Client: What is the target, and where does the binder sit on it?

Consultant: The target is a phosphoesterase from Bacillota, possibly just one domain of it. The binder, a 76-residue minibinder, lays its first and third helices against a site made mostly of loops. All structures and binding outcomes here come from computation, not measurement.

Client: These are the sequences.

Target: MKILVLSDSHGNIDNMIRAVERESPRAIFHLGDCWGDGQRLHERFPEIPFEQVPGNCDFLSREAAERLVCLEDKRILLCHGHTYGVKQSLIAAGYAAEEQNLDVFLFGHTHRPLVDMRGKTLFLNPGSIGDYAHSFYGVLTISGGRADARTVPLE

Starting binder: VSARQARAEQYREIFKQLIGEGELEDYEDIFEEYTDEDEDAFDDFGSAVQSGKYRTEAEKKEAARALFESLKRRAQ

Co-folded model of the target and the binder:
């Protein structure tokens, strides 16, 4: 199963549409900044399964700040990352991944693409899809009892 | 519009929802000359709000005003 992972779109719906068209994903995860952007993307592709979480620019939102998704026995946490202080370090995120027995930890906020294994947990930051010059997205693949990730520059 | 300007505008809109346009007018320079330090401070505030640090709307508004006054003083 191919999942498109997007974050920090900051009003750039066109870049997200381009990523969807390029990857033809089975599902889309939007990690915040901003929630409204994710809603507009889902309206454009209503048949693609969609999950989203609010970011720091959505701090008045009443939506849950994180979401646990289970796919093929993989435990996947969706968050924007600001609630874990990811701009400073991944220490708190690492503890959360251990405590919740996570296979995948998805976060954004830093605008820096990252794929890293910490313990048994795959950490993926897709970078920012909203930057006009240096935009990125993530691809998460769940297949054969494995989770694999890559970050992709849009241009 | 740069990515930084787009992020500044998103914060401006949500703070306008919180404290109102009239009060926010005193702080427009922060959004016009938006720095990484300003963004870090807003990120920390958003995290505090979402974690439940402030129990009432009045507490959120007072904390936002204190934040803006601190950032305005640094700009001088």
């Amino acid at each position: 199963m191919k999942i498109l992972v997007l974050s920090d779109s900051h009003g750039n719906i066109d870049n997200m549409i381009r990523a969807v068209e390029r990857e033809s994903p089975r599902a889309i995860f939007h990690l915040g900044d901003c929630w409204g952007d994710g809603q507009r993307l889902h309206e454009r592709f209503p048949e693609i399964p969609f999950e989203q979480v609010p970011g720091n620019c959505d701090f008045l939102s009443r939506e849950a700040a994180e979401r646990l998704v289970c796919l093929e026995d993989k435990r996947i946490l969706l968050c924007h990352g600001h609630t874990y202080g990811v701009k400073q370090s991944l220490i708190a995120a690492g503890y959360a991944a251990e405590e919740q027995n996570l296979d995948v930890f998805l976060f954004g906020h830093t605008h820096r693409p990252l794929v890293d294994m910490r313990g048994k947990t795959l950490f993926l930051n897709p970078g920012s899809i909203g930057d006009y010059a240096h935009s990125f997205y993530g691809v998460l693949t769940i297949s054969g009892g494995r989770a694999d990730a890559r970050t992709v520059p849009l241009e | 519009v740069s990515a930084r300007q787009a992020r500044a505008e998103q914060y401006r809109e949500i703070f306008k929802q919180l404290i109102g346009e009239g009060e926010l007018e005193d702080y427009e320079d922060i959004f016009e000359e938006y720095t990484d330090e300003d963004e870090d401070a807003f990120d920390d505030f958003g995290s505090a709000v979402q974690s439940g640090k402030y129990r009432t709307e009045a507490e959120k508004k007072e904390a936002a005003r204190a934040l803006f006054e601190s950032l305005k003083r640094r700009a001088q």

What does R7D do? Binder R7, in helix 1, rests against target H10 and H111.

Consultant: Predicted affinity is essentially unchanged, so the starting design remains the running best. D7 hydrogen-bonds to target H10, perhaps making up for the lost packing.

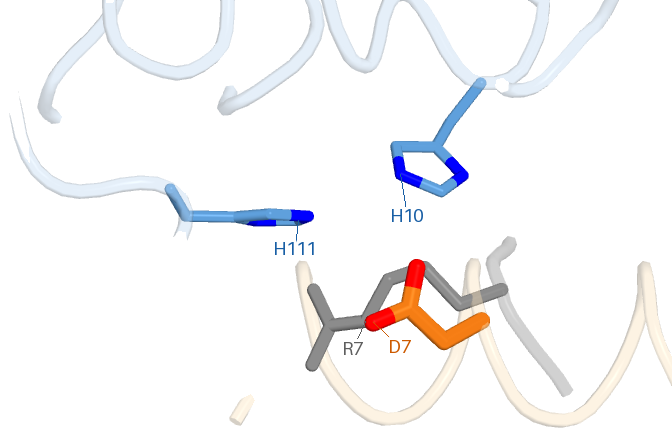
R7D beside target H10 and H111, with the old side chain gray, the new one orange and target residues blue. Only one of the repeated predictions is pictured each time, with dashes for its possible hydrogen bonds; the text counts only contacts that most of the models share.

Client: What about R7Q with E39A? Binder E39, in helix 3, has no steady target partner at this stage.

Consultant: Again there is no real predicted change, and neither is kept. Q7 still touches target H10, while A39 makes no lasting contact. Arginine seems dispensable at position 7.

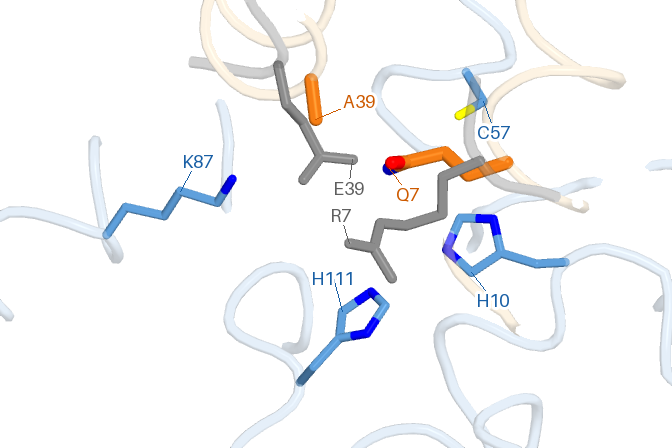
R7Q and E39A with target H10, C57, K87 and H111.

Client: Binder I14, in helix 1, lies against target D58, F59 and L60. How does I14E fare?

Consultant: It brings a predicted gain and becomes the running best. E14 keeps those contacts, adds target C57 and hydrogen-bonds to the backbone of F59 and L60. Its carboxylate probably accepts bonds from the loop's amide groups while its carbon stem preserves the packing.

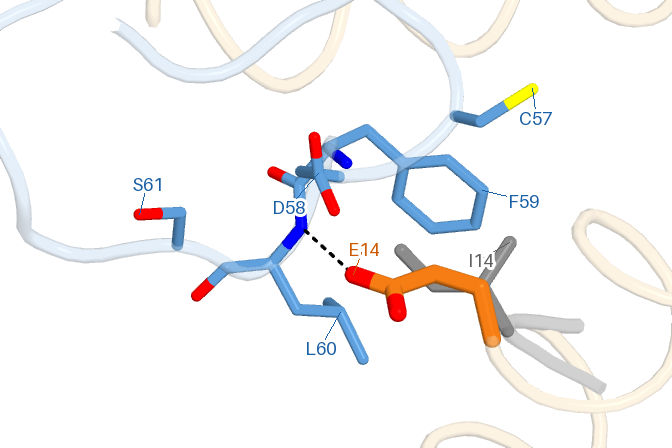
I14E against the target loop from C57 to S61.

Client: And Q10R with Q50M? Binder Q10, in helix 1, hydrogen-bonds to target H10 and touches C34 and C57. Binder Q50, in helix 3, touches target F59 and bonds to H82 and the G55 backbone.

Consultant: The pair is expected to enhance affinity, and both carry forward. R10 trades target H10 for a salt bridge with D58. M50 gives up the hydrogen bonds and nestles against target P54, F59 and H82, rings that plausibly suit a flexible nonpolar side chain. Either substitution could be responsible.

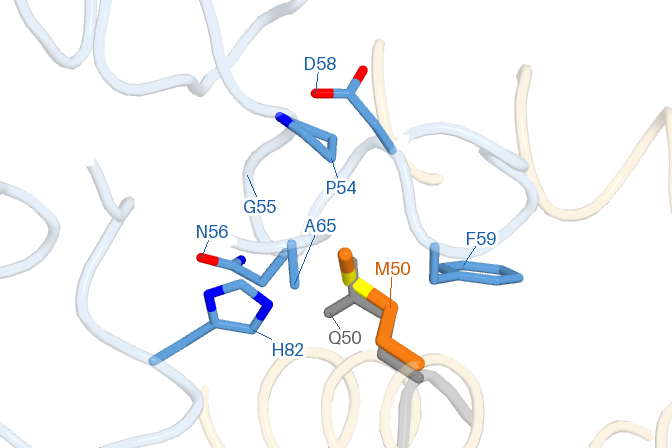
Q50M among target P54, G55, F59 and H82.

Client: Binder G46, in helix 3, only grazes target N56 and F59. What happens with G46S?

Consultant: A large predicted gain makes this the running best. S46 fits against both residues and hydrogen-bonds to target H82 and the N56 backbone. The small hydroxyl likely fills a gap between polar partners, and serine may also steady the helix. Elsewhere, binder D43 gains a hydrogen bond to target H109, while binder R10 meets target H10 and loses its salt bridge.

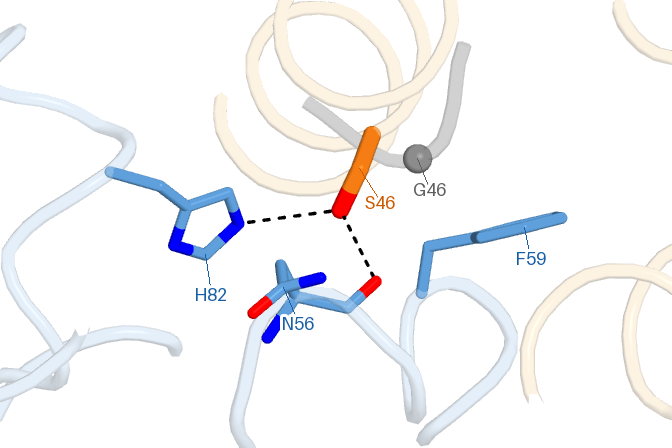
G46S with target N56, F59 and H82.

Client: What of R10I with D43M? Binder R10 now hydrogen-bonds to target H10 and touches C34 and C57. Binder D43, in helix 3, has that bond to target H109 and a salt bridge with K87.

Consultant: The predicted loss is large, and the variant is dropped. It cannot be placed reliably on the target, so its contacts are unknown. Neither nonpolar replacement could make the old polar bonds, which may be the cause, but their effects cannot be separated.

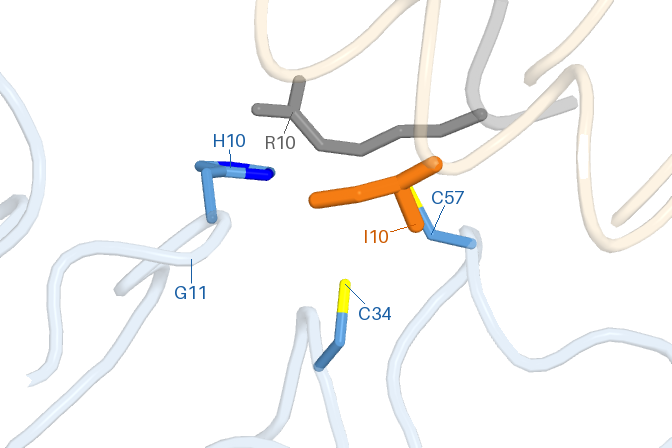
R10I near target H10, G11, C34 and C57.

Client: In the running best, binder E39 now forms a salt bridge with target K87. What does E39D do?

Consultant: It is expected to reduce affinity, so E39 stays. D39 still pairs with target K87, and binder D40 joins in, so the contacts do not explain the result.

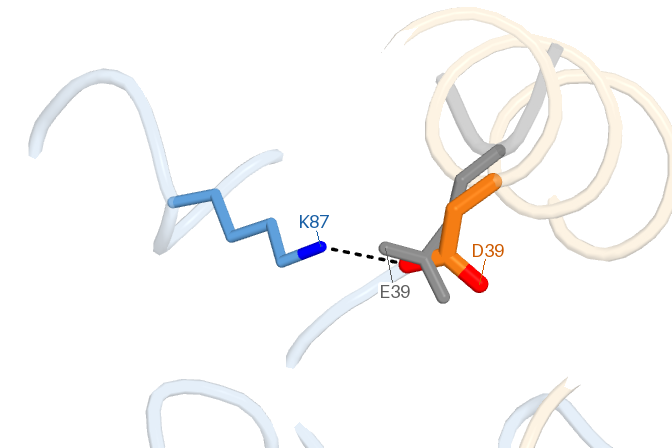
E39D beside target K87.

Client: How about R10K with F15Y? Binder R10 has its bonds to target H10, and binder F15, in helix 1, leans on target F59.

Consultant: Together they give a large predicted loss and are discarded. K10 still touches target H10, C34 and C57 but makes no hydrogen bonds there, and Y15 still meets target F59. The cost could come from the missing bonds, from accommodating tyrosine's hydroxyl, or both.

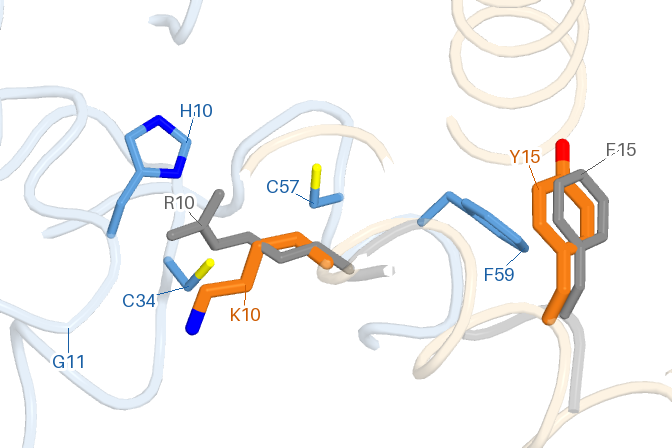
R10K and F15Y with target H10, C34, C57 and F59.

Client: What follows from E14W with V49I? Binder E14 bonds to the target backbone at F59 and L60, and binder V49, in helix 3, touches target F59.

Consultant: Affinity is expected to fall sharply, so the running best stands. No dependable bound arrangement emerges. Tryptophan cannot accept glutamate's hydrogen bonds and may be too bulky, though the larger isoleucine could also crowd the interface.

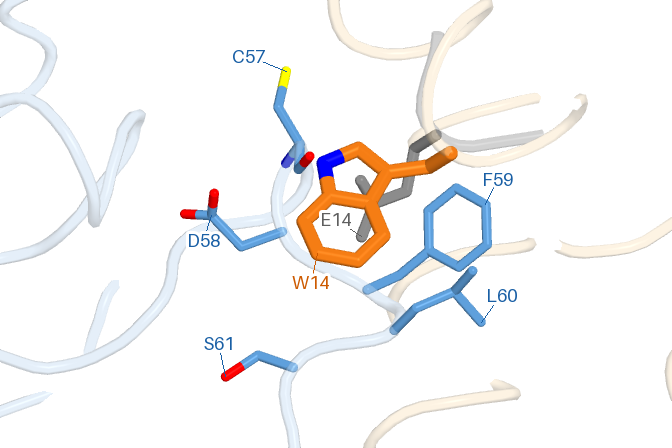
E14W at the target loop from C57 to S61.

Client: And E39Q, at the binder glutamate that pairs with target K87?

Consultant: That is a large predicted loss, and E39 is retained. Q39 has no steady target contact, and binder D43 loses its bond to target H109, although binder R10 regains its bridge to target D58. Losing the charge may matter in this design. Still, E39D kept the charge and suffered, while the earlier variant containing E39A was neutral, so charge alone is an incomplete explanation.

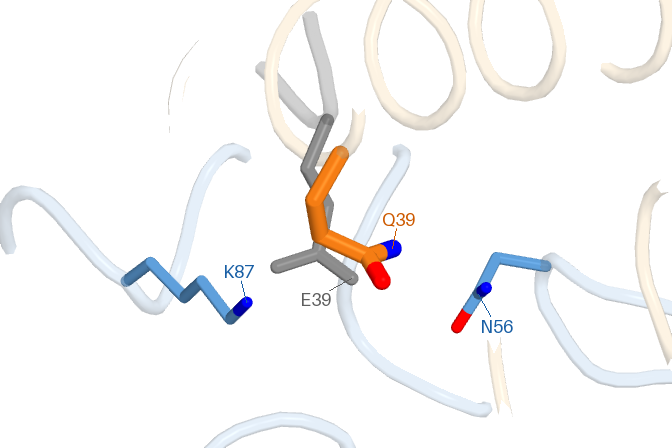
E39Q with target N56 and K87.

Client: In helix 3, binder S47 touches target H82, and binder M50 contacts target P54, G55, F59, A65 and H82. What about S47H with M50N?

Consultant: This variant is expected to reduce affinity greatly and is set aside. Its position on the target is uncertain. Histidine might crowd target H82, or the shorter, polar asparagine might fail to replace methionine's packing.

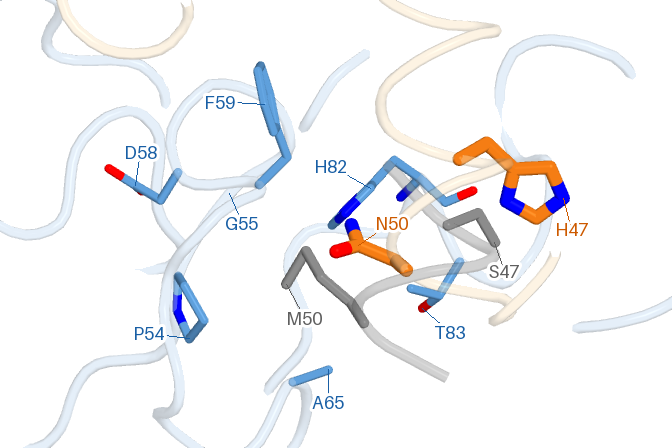
M50N and S47H among target P54, F59, A65, H82 and T83.

Client: How does A6L with R10E do? Binder A6, in helix 1, has no regular target contact, while binder R10 bonds to target H10 and touches C34 and C57.

Consultant: The result is a predicted gain, and both enter the running best. L6 reaches target H10, and E10 hydrogen-bonds to that histidine while keeping the same packing partners. Position 10 evidently need not be positive. Leucine's added surface may help, but neither substitution is tested alone.

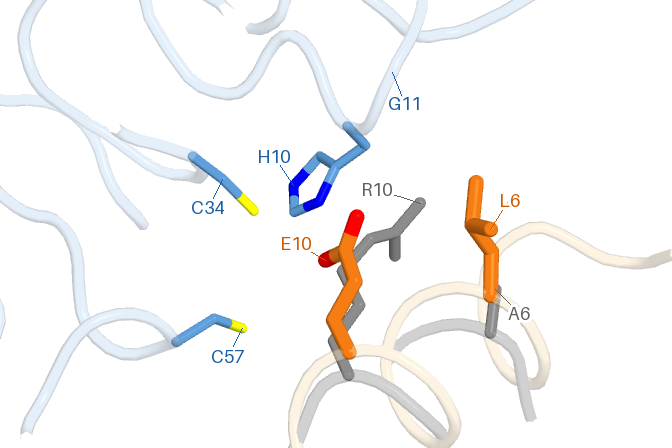
R10E and A6L near target H10, G11, C34 and C57.

Client: Binder Y11, in helix 1, hydrogen-bonds to target N56 and lies against N56, C57 and F59. What does Y11E give?

Consultant: A large loss is predicted, so Y11 stays. E11 keeps the hydrogen bond and the contact with target C57, but loses the packing against N56 and F59. Binder R7 also leaves target H10 and sits near the like-charged K87. The bond alone seems insufficient without the aromatic ring.

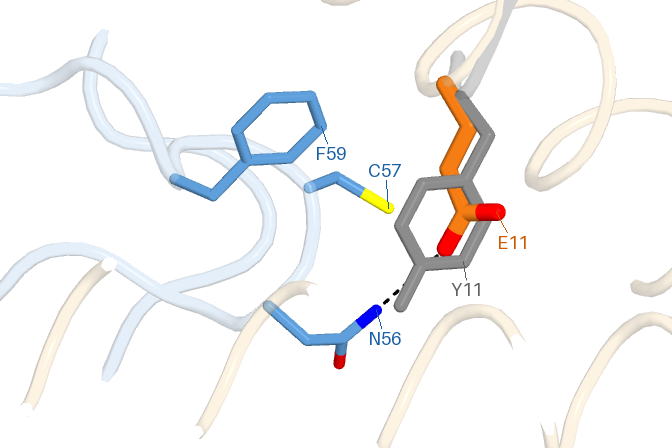
Y11E with target N56, C57 and F59.

Client: What if Y11S replaces that same tyrosine, and S47Y replaces the binder serine beside target H82?

Consultant: They are expected to reduce affinity markedly, and neither is adopted. There is no trustworthy placement to inspect. Serine would remove the ring at position 11, while tyrosine may be too large for position 47.

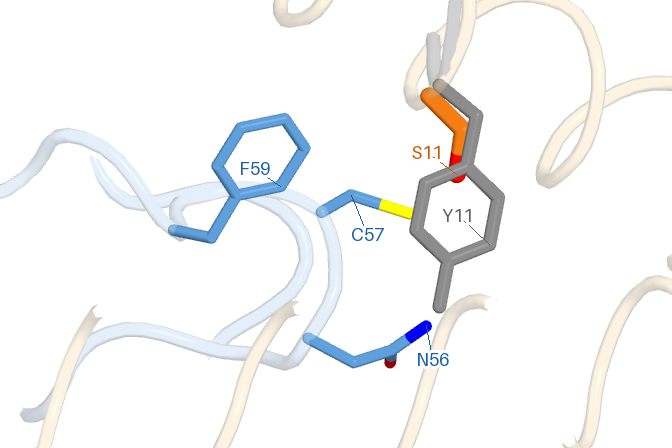
Y11S beside target N56, C57 and F59.

Client: And R7I with E14Y? Binder R7 touches target H10, and binder E14 holds the target backbone at F59 and L60.

Consultant: The running best is unchanged, because the predicted loss is large. The binding geometry is unresolved. Since position 7 tolerated other residues, I suspect the aromatic replacement of E14, though isoleucine could contribute.

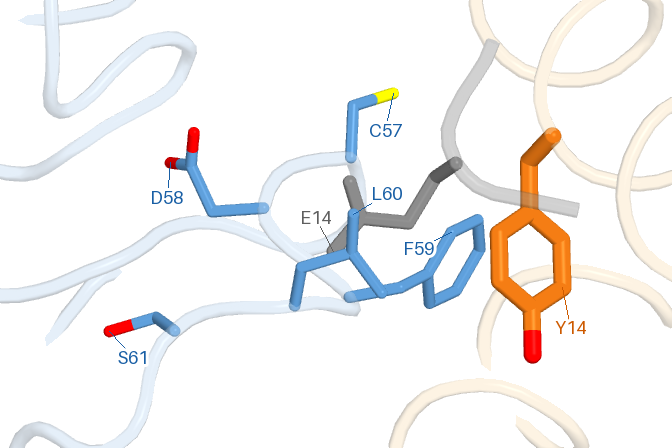
E14Y against the target loop from C57 to S61.

Client: Binder D40, in helix 3, only brushes target K87. How does D40Q compare?

Consultant: Predicted affinity stays about level, and D40 is kept. Q40 forms a hydrogen bond to target Q88, but this peripheral contact apparently adds little overall.

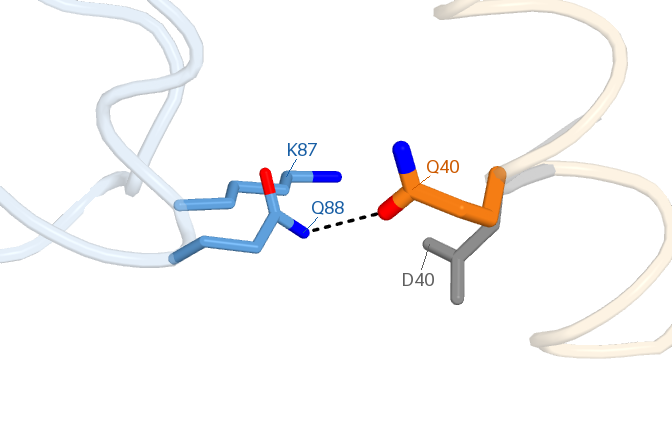
D40Q with target K87 and Q88.

Client: What about E39G with F45M? Binder E39 now has just a marginal contact with target K87, and binder F45, in helix 3, rests on target F59.

Consultant: A predicted loss rules the pair out. Neither new residue contacts the target steadily. Reduced packing around target F59 is a plausible cause, as is glycine loosening the helix.

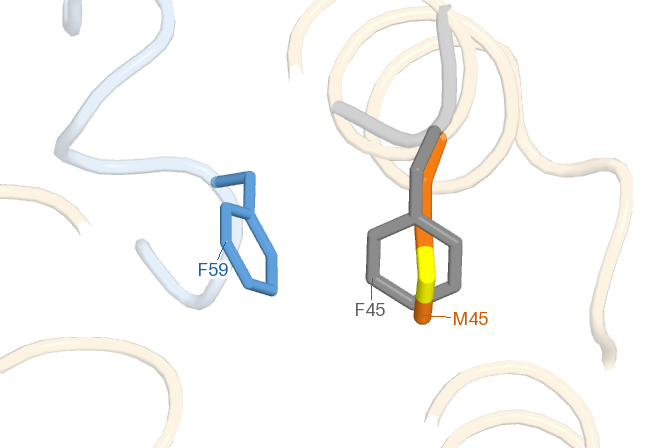
F45M beside target F59.

Client: How does Y11L with L18I fare? Binder Y11 engages target N56, C57 and F59, and binder L18, also in helix 1, touches target L60.

Consultant: This is expected to reduce affinity substantially and is not kept. L11 touches target C57 and F59 but loses N56, while I18 contacts target F59 and L60. Binder E14 also ends up near the like-charged target D58, and binder S47 loses target H82. Nonpolar packing alone may not replace tyrosine, though L18I could share the blame.

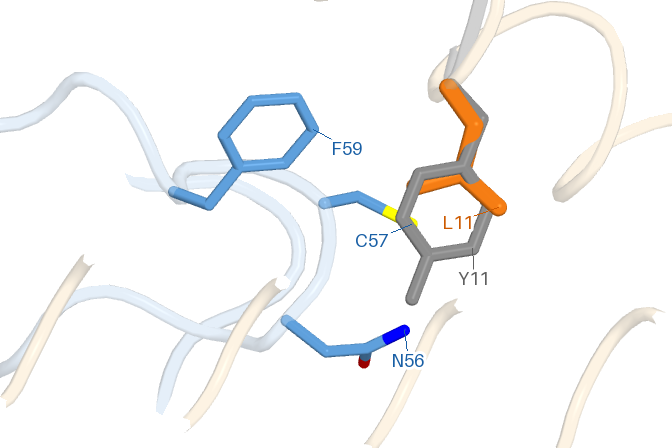
Y11L with target N56, C57 and F59.

Client: Which design is best overall?

Consultant: The one carrying A6L, Q10E, I14E, G46S and Q50M relative to the start. It shows a large predicted gain over the starting binder, and its interface is modelled with confidence.

Final binder: VSARQLRAEEYREEFKQLIGEGELEDYEDIFEEYTDEDEDAFDDFSSAVMSGKYRTEAEKKEAARALFESLKRRAQ

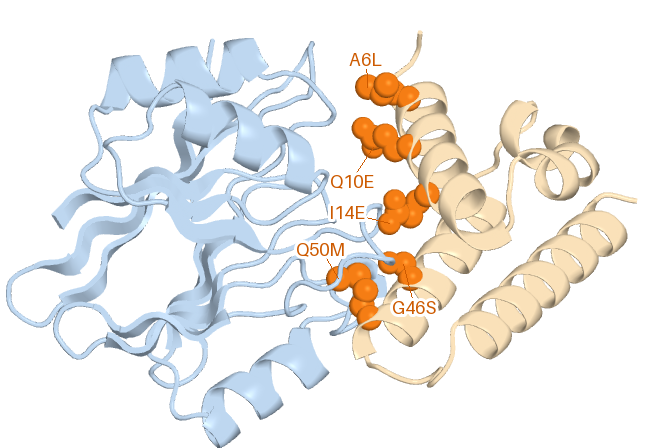
The whole final complex, with the target pale blue, the binder pale orange and side chains that differ from the start as orange spheres.

Client: So what does this target want from a binder?

Consultant: The predictions favor hydrogen bonds to the backbone of the target's N56 to L60 loop, combined with nonpolar packing around its F59. The clearest evidence is for glutamate at binder position 14 and a small serine at 46, each beneficial as a single substitution. Tyrosine is favored at binder position 11, probably because it offers both a ring and a hydrogen bond.

Other preferences are less certain because they come from paired substitutions. Binder F15, F45, V49 and M50 surround target F59 with nonpolar surface. Target H10 is met by leucine at binder position 6 and a hydrogen-bonding side chain at 10, while the acidic binder D43 engages target K87 and H109.

The predictions argue against variants with aromatics at binder positions 14 or 47, a short polar residue at 50, nonpolar residues at both 10 and 43, or any of the tested replacements for Y11. Binder positions 7 and 40 tolerate some polar alternatives, but E39 is best left alone, since even its close chemical relatives bring predicted losses.